# Fitting a minibinder to the NADH:ubiquinone oxidoreductase 30 kDa subunit

How can a small protein grip a site made largely of loops, where oily side chains lie among charges and backbone groups? It must cover the nonpolar surface while replacing the hydrogen bonds that polar groups give up with water. Here the site belongs to a bacterial NADH:ubiquinone oxidoreductase 30 kDa subunit domain-containing protein. All structures and binding outcomes below are computed, not measured.

Target sequence: MKEDLIIKQLTEKFGSGISETSNPSPRRMFATVNKEILNEVIKYLRDTFNFYHLSTITGVDKGDFELNYHFANELTCVTLRVTVPRAEPNINSICEVIPGAVLYEREIQDMYGIKVANIPDGRPLVTSDDWPEDNYPLRKDWTFERPKEVIPGEQNGD

Starting binder, 65 residues: QSIYTKPVTINVKGKDYTLDHVAMSEDDEETIVLYRGILPSGTRIYARVEYDENGNITDVRVMFN

The two are predicted to dock like this:
């Protein structure tokens, strides 16, 4: 199976920088990648196995942050999982290797407050100019200490 | 295309707002989705919606900005 070969070569090439590999179903592969070698791994996948298409970048707040880079070629898809420490969260841009990543990276900055180093255009993408500082709506500890807001279906007192 | 990428309609003080998907976070336990609408005045309305693993809404927070 071609996915087994890709996983084998990936782990042989990068050693301990790759962990938690899986292929739970056809055309769905996963690998956990150390953030310090992320661009090298992406370049290898692009150049060796034709993973030129970045479908999206998603994030999850697990205490530390997990970023998921979803790539595809004509045959299969691979998701690279990367952990970013919550203290001083940062990661290098992948735009040098995948120029189309910039808008996804801006979204990650807006939603989680992860600093993406060397991003070509780091302007806010989603949040308005008057968005509160340090307000990251996809963090699980998100609380907003502004005036109370109306919750749908909830009645305010007279 | 997942159900989370489609617009959501919420009711705030008797008025319905249909808001577009902006961003989401999904893990095994929950899904969090941020939605946004732009009113004729230019005011933005955001809804942060939490879904459980079965797709049921468990929290909604609305912000006008």

Each step makes substitutions in the binder and compares the result with the reference, the best design so far.

## Valine 22 to phenylalanine, methionine 63 to leucine

Is it true that this variant binds less tightly than the starting design? Yes, it is predicted to.

Both are strand positions. Phe22 meets the target's Val126, as valine did. Met63 lay against the target's Trp131, Phe144 and Arg146, but leucine reaches only Trp131. Lost coverage may matter, though either substitution could be responsible.

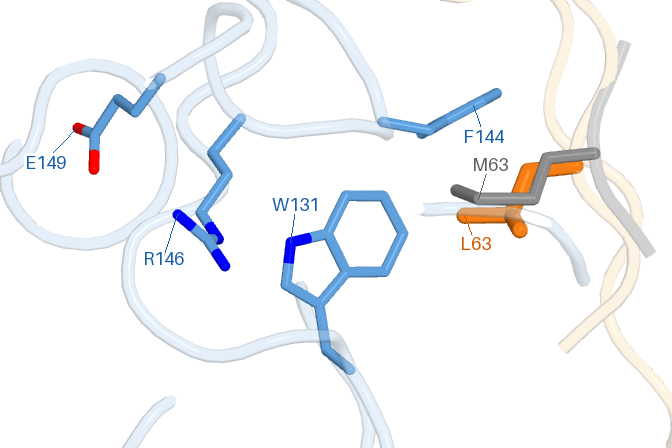
Methionine 63 to leucine near target Trp131, Phe144 and Arg146, with the old side chain gray, the new one orange and target residues blue. The close-ups each come from a single predicted structure, whose polar contacts are dashed; the text goes by what most predictions agree on, which may be fewer bonds.

## Arginine 48 to glutamate, asparagine 65 to tyrosine

Stronger binder, weaker binder or no change? Much weaker, by prediction.

Arg48, on the fourth strand, hydrogen-bonded to the backbone of target Pro137 and Arg139 and rested against Pro137 and Trp142. Asn65, the last residue, bonded to target Ser128. Glutamate cannot donate such bonds, but the variant has no reliable placement and the two effects cannot be separated. Neither substitution is kept.

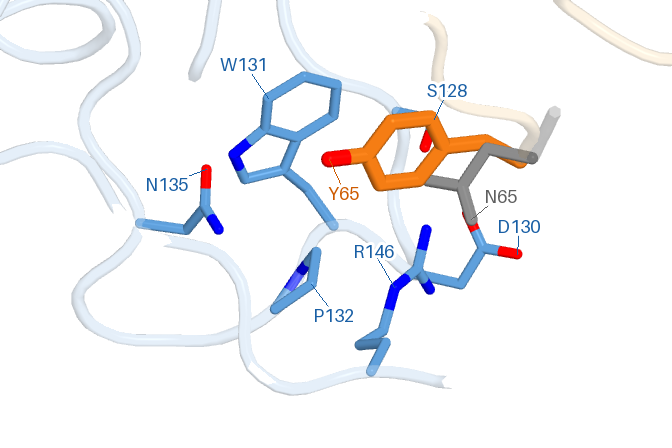
Asparagine 65 to tyrosine, laid onto the earlier design's pose, near target Ser128, Asp130 and Trp131.

## Arginine 61 to serine

Is affinity likely to rise or fall? A rise is predicted, and this variant becomes the reference.

Both side chains touch the target's Trp142 from the fifth strand, so the contacts do not explain the gain.

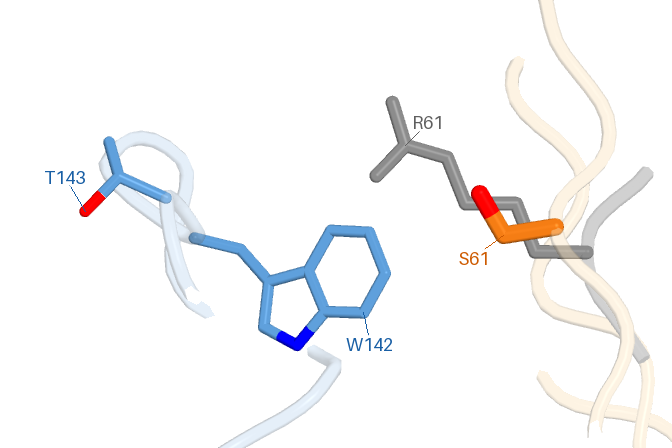
Arginine 61 to serine beside target Trp142 and Thr143.

## Serine 41 to aspartate, arginine 48 to alanine

Is it true that this pair loosens binding? Yes, the predicted loss is large.

Ser41 sits in a loop without lasting target contact, while alanine removes the group that bonded Arg48 to the target's backbone. The complex cannot be modelled with confidence. Losing arginine is the likelier cause, although the added aspartate could contribute.

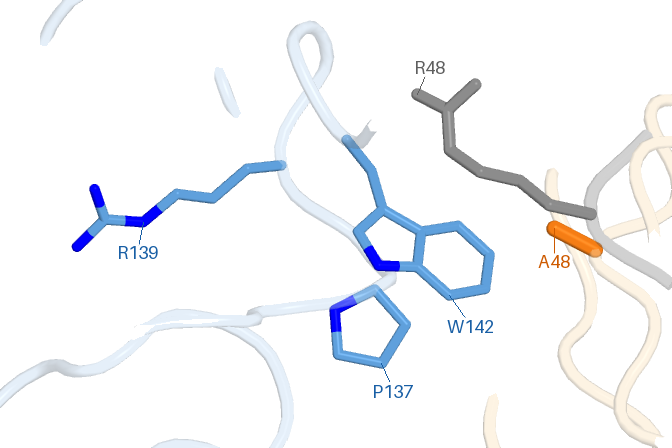
Arginine 48 to alanine near target Pro137, Arg139 and Trp142.

## Tyrosine 46 to tryptophan

Does this belong with the stronger, weaker or unchanged binders? It is predicted to be stronger and is carried forward.

From the fourth strand, tyrosine touched the target's Trp131. Tryptophan also reaches Val126 and Phe144, and its broader ring plausibly covers this nonpolar patch better. Binder Leu34 gains contact with Phe144 too, while Ser61 leaves Trp142.

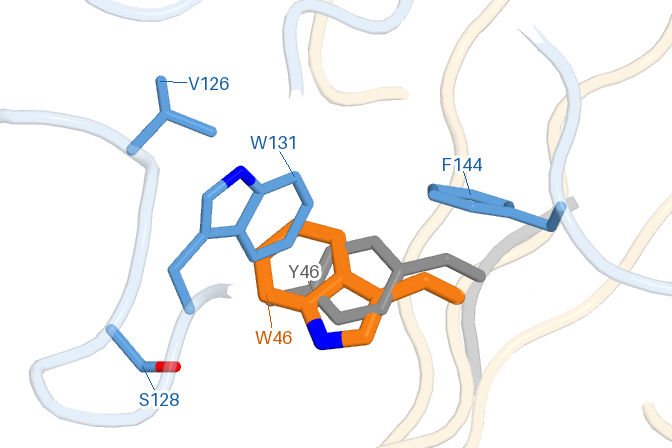
Tyrosine 46 to tryptophan among target Val126, Trp131 and Phe144.

## Valine 62 to arginine

Should affinity go up or down? Probably neither: computed binding holds, and the reference stays.

Val62, on the fifth strand, made a backbone hydrogen bond with target Glu145. Arginine instead lies against target Pro147, which binder Phe64 also meets and Val12 leaves. These exchanges may cancel.

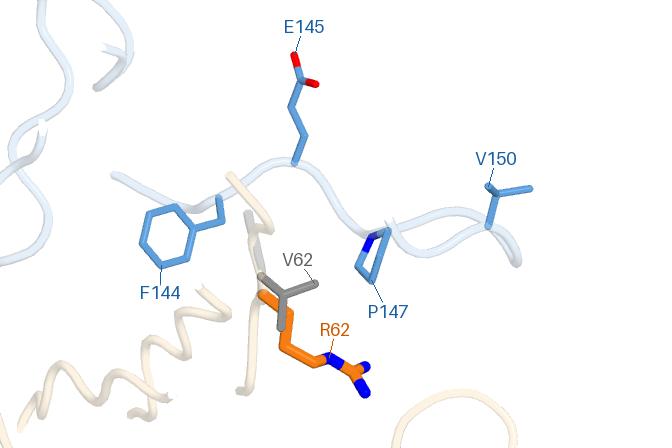
Valine 62 to arginine near target Glu145 and Pro147.

## Leucine 39 to proline, methionine 63 to tryptophan

Is it true that this variant holds the target less tightly? No, tighter binding is predicted, and both substitutions enter the reference.

Loop position 39 makes no sustained contact in either form. Met63 touched target Trp131, Pro132 and Phe144, whereas tryptophan meets Trp131, Trp142 and Phe144. The binder resettles, with Ser61 regaining Trp142 and Leu34 and Trp46 leaving Phe144. Aromatic packing may help, but so may a loop stiffened by proline.

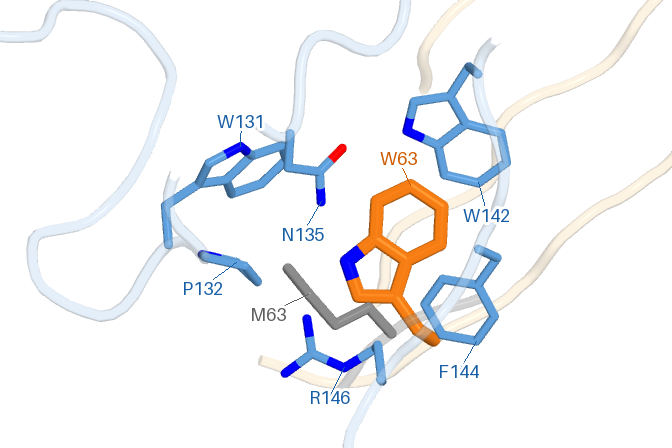
Methionine 63 to tryptophan among target Trp131, Trp142 and Phe144.

## Leucine 34 to alanine

Stronger, weaker or unchanged? The prediction is weaker, so leucine stays.

From the third strand, leucine packed against the target's Met111 and Pro137. Alanine only grazes them and Leu138. New hydrogen bonds from binder Arg36 and Asn65 apparently cannot make up for the missing nonpolar bulk.

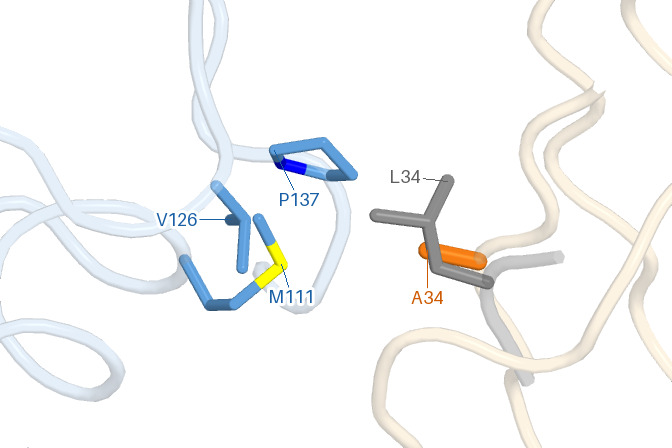
Leucine 34 to alanine near target Met111, Val126 and Pro137.

## Valine 22 to isoleucine

Is affinity gained or lost? It is expected to hold, and valine stays.

Both branched side chains meet the target's Val126 from the second strand. The extra carbon finds no new partner.

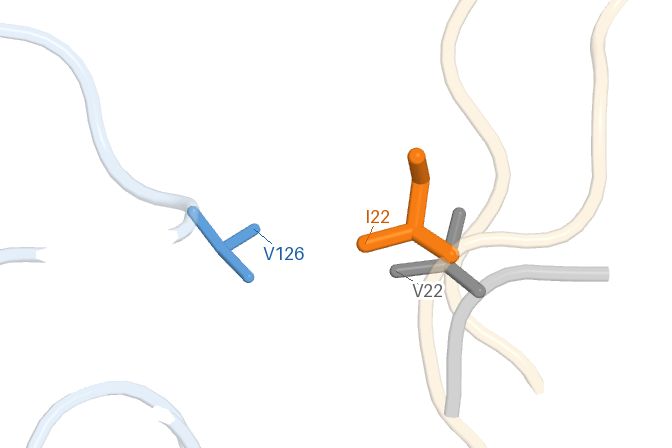
Valine 22 to isoleucine beside target Val126.

## Isoleucine 32 to serine

Is it true that binding weakens? Yes, and the predicted drop is large.

Ile32, on the third strand, rested on the target's Leu138, which small, polar serine scarcely reaches. The binder moves: its Ser25, Glu30 and Arg48 lose packing against target Leu138, Lys140 and Pro137, respectively. Isoleucine therefore seems to seat its neighbours as well.

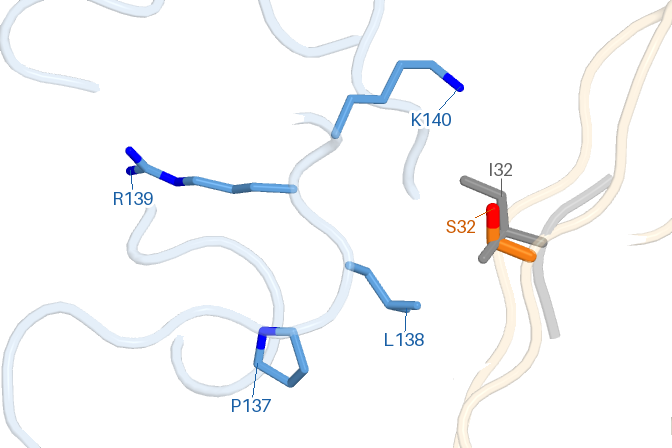
Isoleucine 32 to serine near target Pro137, Leu138 and Lys140.

## Serine 61 to leucine, valine 62 to lysine

Does this pair sort as stronger, weaker or unchanged? Weaker in the prediction, so it is dropped.

Leu61 keeps serine's contact with target Trp142 and adds Arg146. Lys62 reaches target Glu149, where valine had no regular partner, and binder Asp59 forms a salt bridge with Arg146. However, binder Trp63 trades Phe144 for Pro147. That lost aromatic contact may outweigh the additions, with neither substitution singled out.

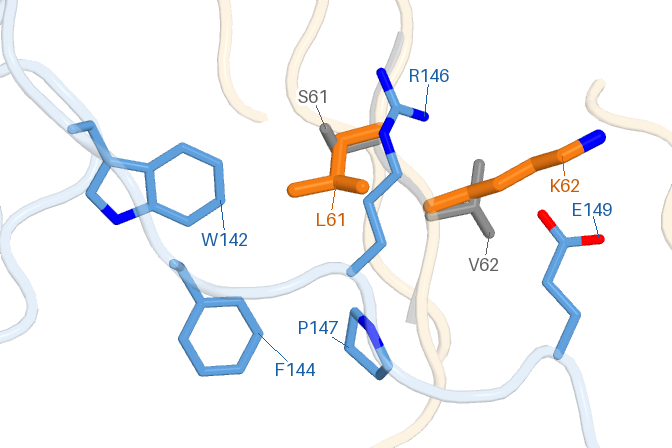
Serine 61 to leucine and valine 62 to lysine near target Trp142, Arg146 and Glu149.

## Alanine 23 to isoleucine, arginine 48 to lysine

Is affinity likely to climb or decline? A steep decline is predicted.

On the second strand, Ile23 extends alanine's contact with target Met111 to Glu107 and Leu138. Lys48 keeps arginine's partners, but binder Val22 and Ser61 lose theirs. Crowding at position 23 is possible, though this pair alone cannot establish it.

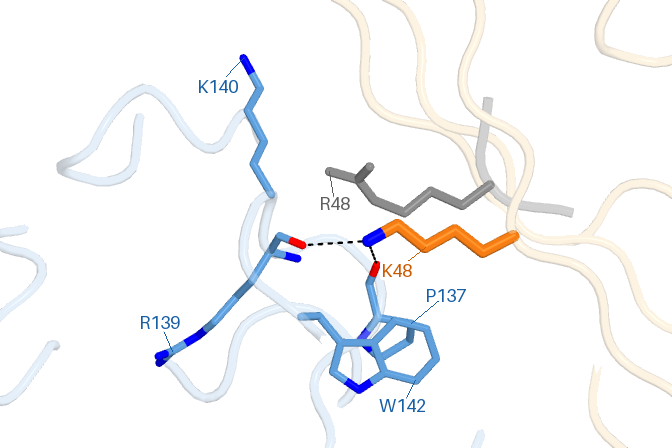
Arginine 48 to lysine near target Pro137, Arg139 and Trp142.

## Arginine 44 to histidine, asparagine 65 to histidine

Is it true that this variant binds less tightly? No, predicted binding is roughly equal, and the reference stands.

Arg44, on the fourth strand, had a hydrogen bond to target Ser128 and a salt bridge with Asp130, and histidine loses both. His65 keeps asparagine's bond to Ser128, adds one to Asp130 and touches Trp131, perhaps compensating.

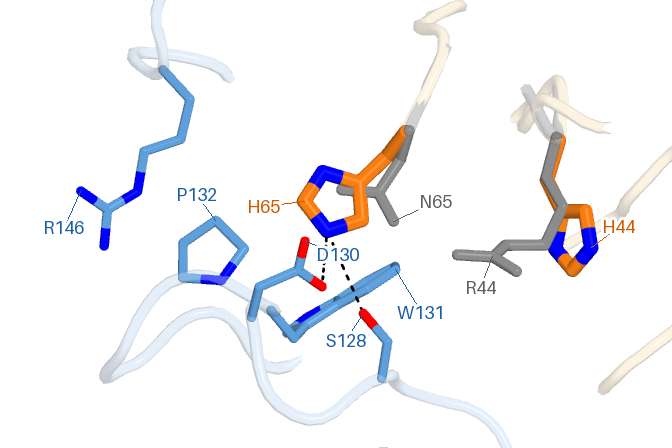
Arginine 44 and asparagine 65 to histidine near target Ser128, Asp130 and Trp131.

## Valine 62 to leucine

A stronger binder, a weaker one or no change? No change is predicted, so valine remains.

Valine has no persistent partner here, and leucine only brushes the target's Arg146. As with arginine earlier, this side chain seems to contribute little.

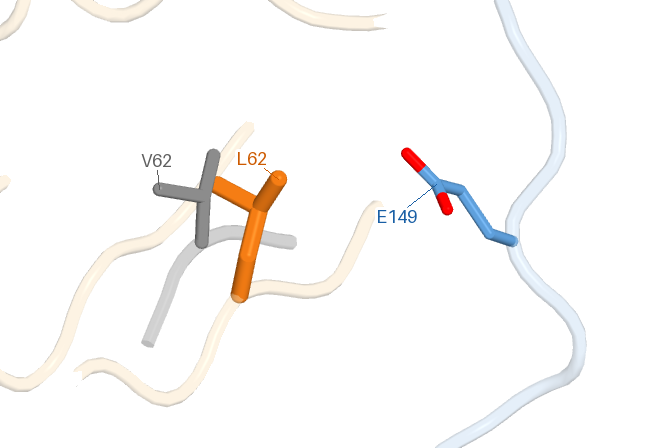
Valine 62 to leucine, shown with target Glu149.

## Arginine 48 to lysine

Does affinity grow or shrink? It is predicted to shrink, so arginine stays.

Lysine still bonds to the backbone of target Pro137 and Arg139, adds that of Trp142 and touches Phe144. Yet the binder repositions, and its Ser61 and Trp63 leave Trp142. Arginine's broad, flat tip may support a better overall fit. The loss is milder than with Ile23 present, suggesting that isoleucine added a cost.

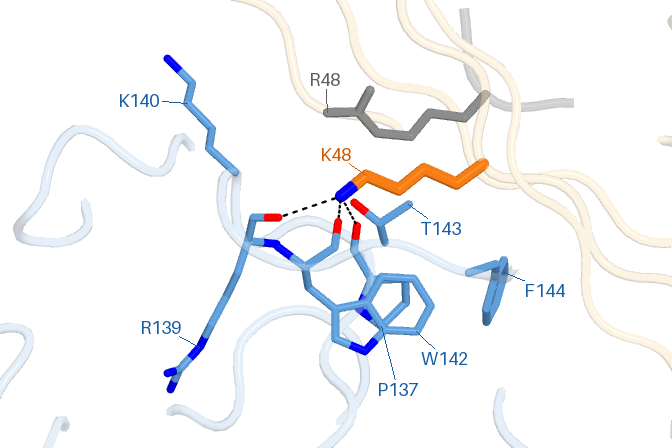
Arginine 48 to lysine among target Pro137, Arg139, Trp142 and Phe144.

## Serine 25 to lysine

Is it true that this substitution weakens binding? Yes, the computed loss is severe.

From the second strand, serine hydrogen-bonded to the target's Tyr112 and Gly59 backbone. Lysine keeps the contact with Leu138 but loses those bonds and brings its positive charge near target Lys140. Both effects probably hurt.

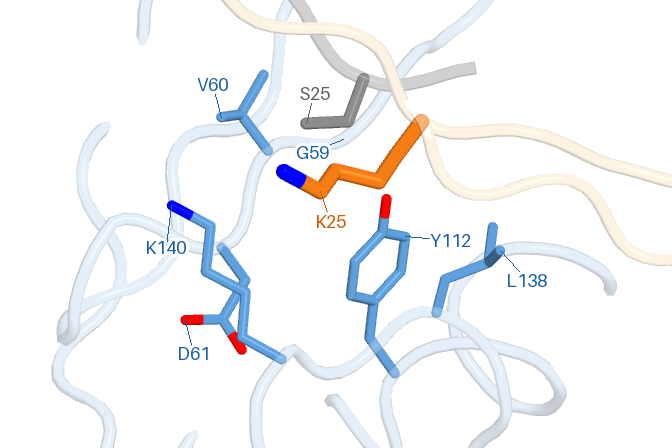
Serine 25 to lysine near target Gly59, Tyr112, Leu138 and Lys140.

## The resulting design

The best design combines leucine 39 to proline, tyrosine 46 to tryptophan, arginine 61 to serine and methionine 63 to tryptophan. It is predicted to bind far better than the start, with a confidently modelled interface.

Final binder: QSIYTKPVTINVKGKDYTLDHVAMSEDDEETIVLYRGIPPSGTRIWARVEYDENGNITDVSVWFN

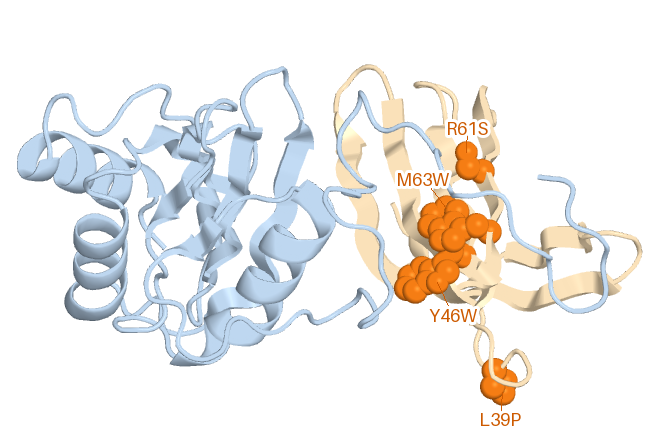
The whole final complex, with the target pale blue, the binder pale orange and side chains that differ from the start as orange spheres.

## What this target wants

The predictions favor broad aromatic side chains against the target's Val126, Trp131, Trp142 and Phe144. Binder Trp46 shows this on its own, while Trp63's benefit appears only alongside Pro39. They also favor nonpolar bulk at binder positions 32 and 34, covering target Leu138, Met111 and Pro137.

The favored polar anchors are binder Arg48, bonding to the target's loop backbone, and the small Ser25, bonding to Gly59 and Tyr112. Binder Asp27 and Glu30 pair with target Lys140, though neither is tested. Serine is preferred to arginine at binder position 61. Positions 22 and 62 allow some variation, as do 44 and 65 when changed together to histidine.

The predictions argue against shrinking binder positions 32 or 34, replacing Arg48 even with lysine, putting lysine at 25 beside the target's Lys140 and, less certainly, enlarging Ala23.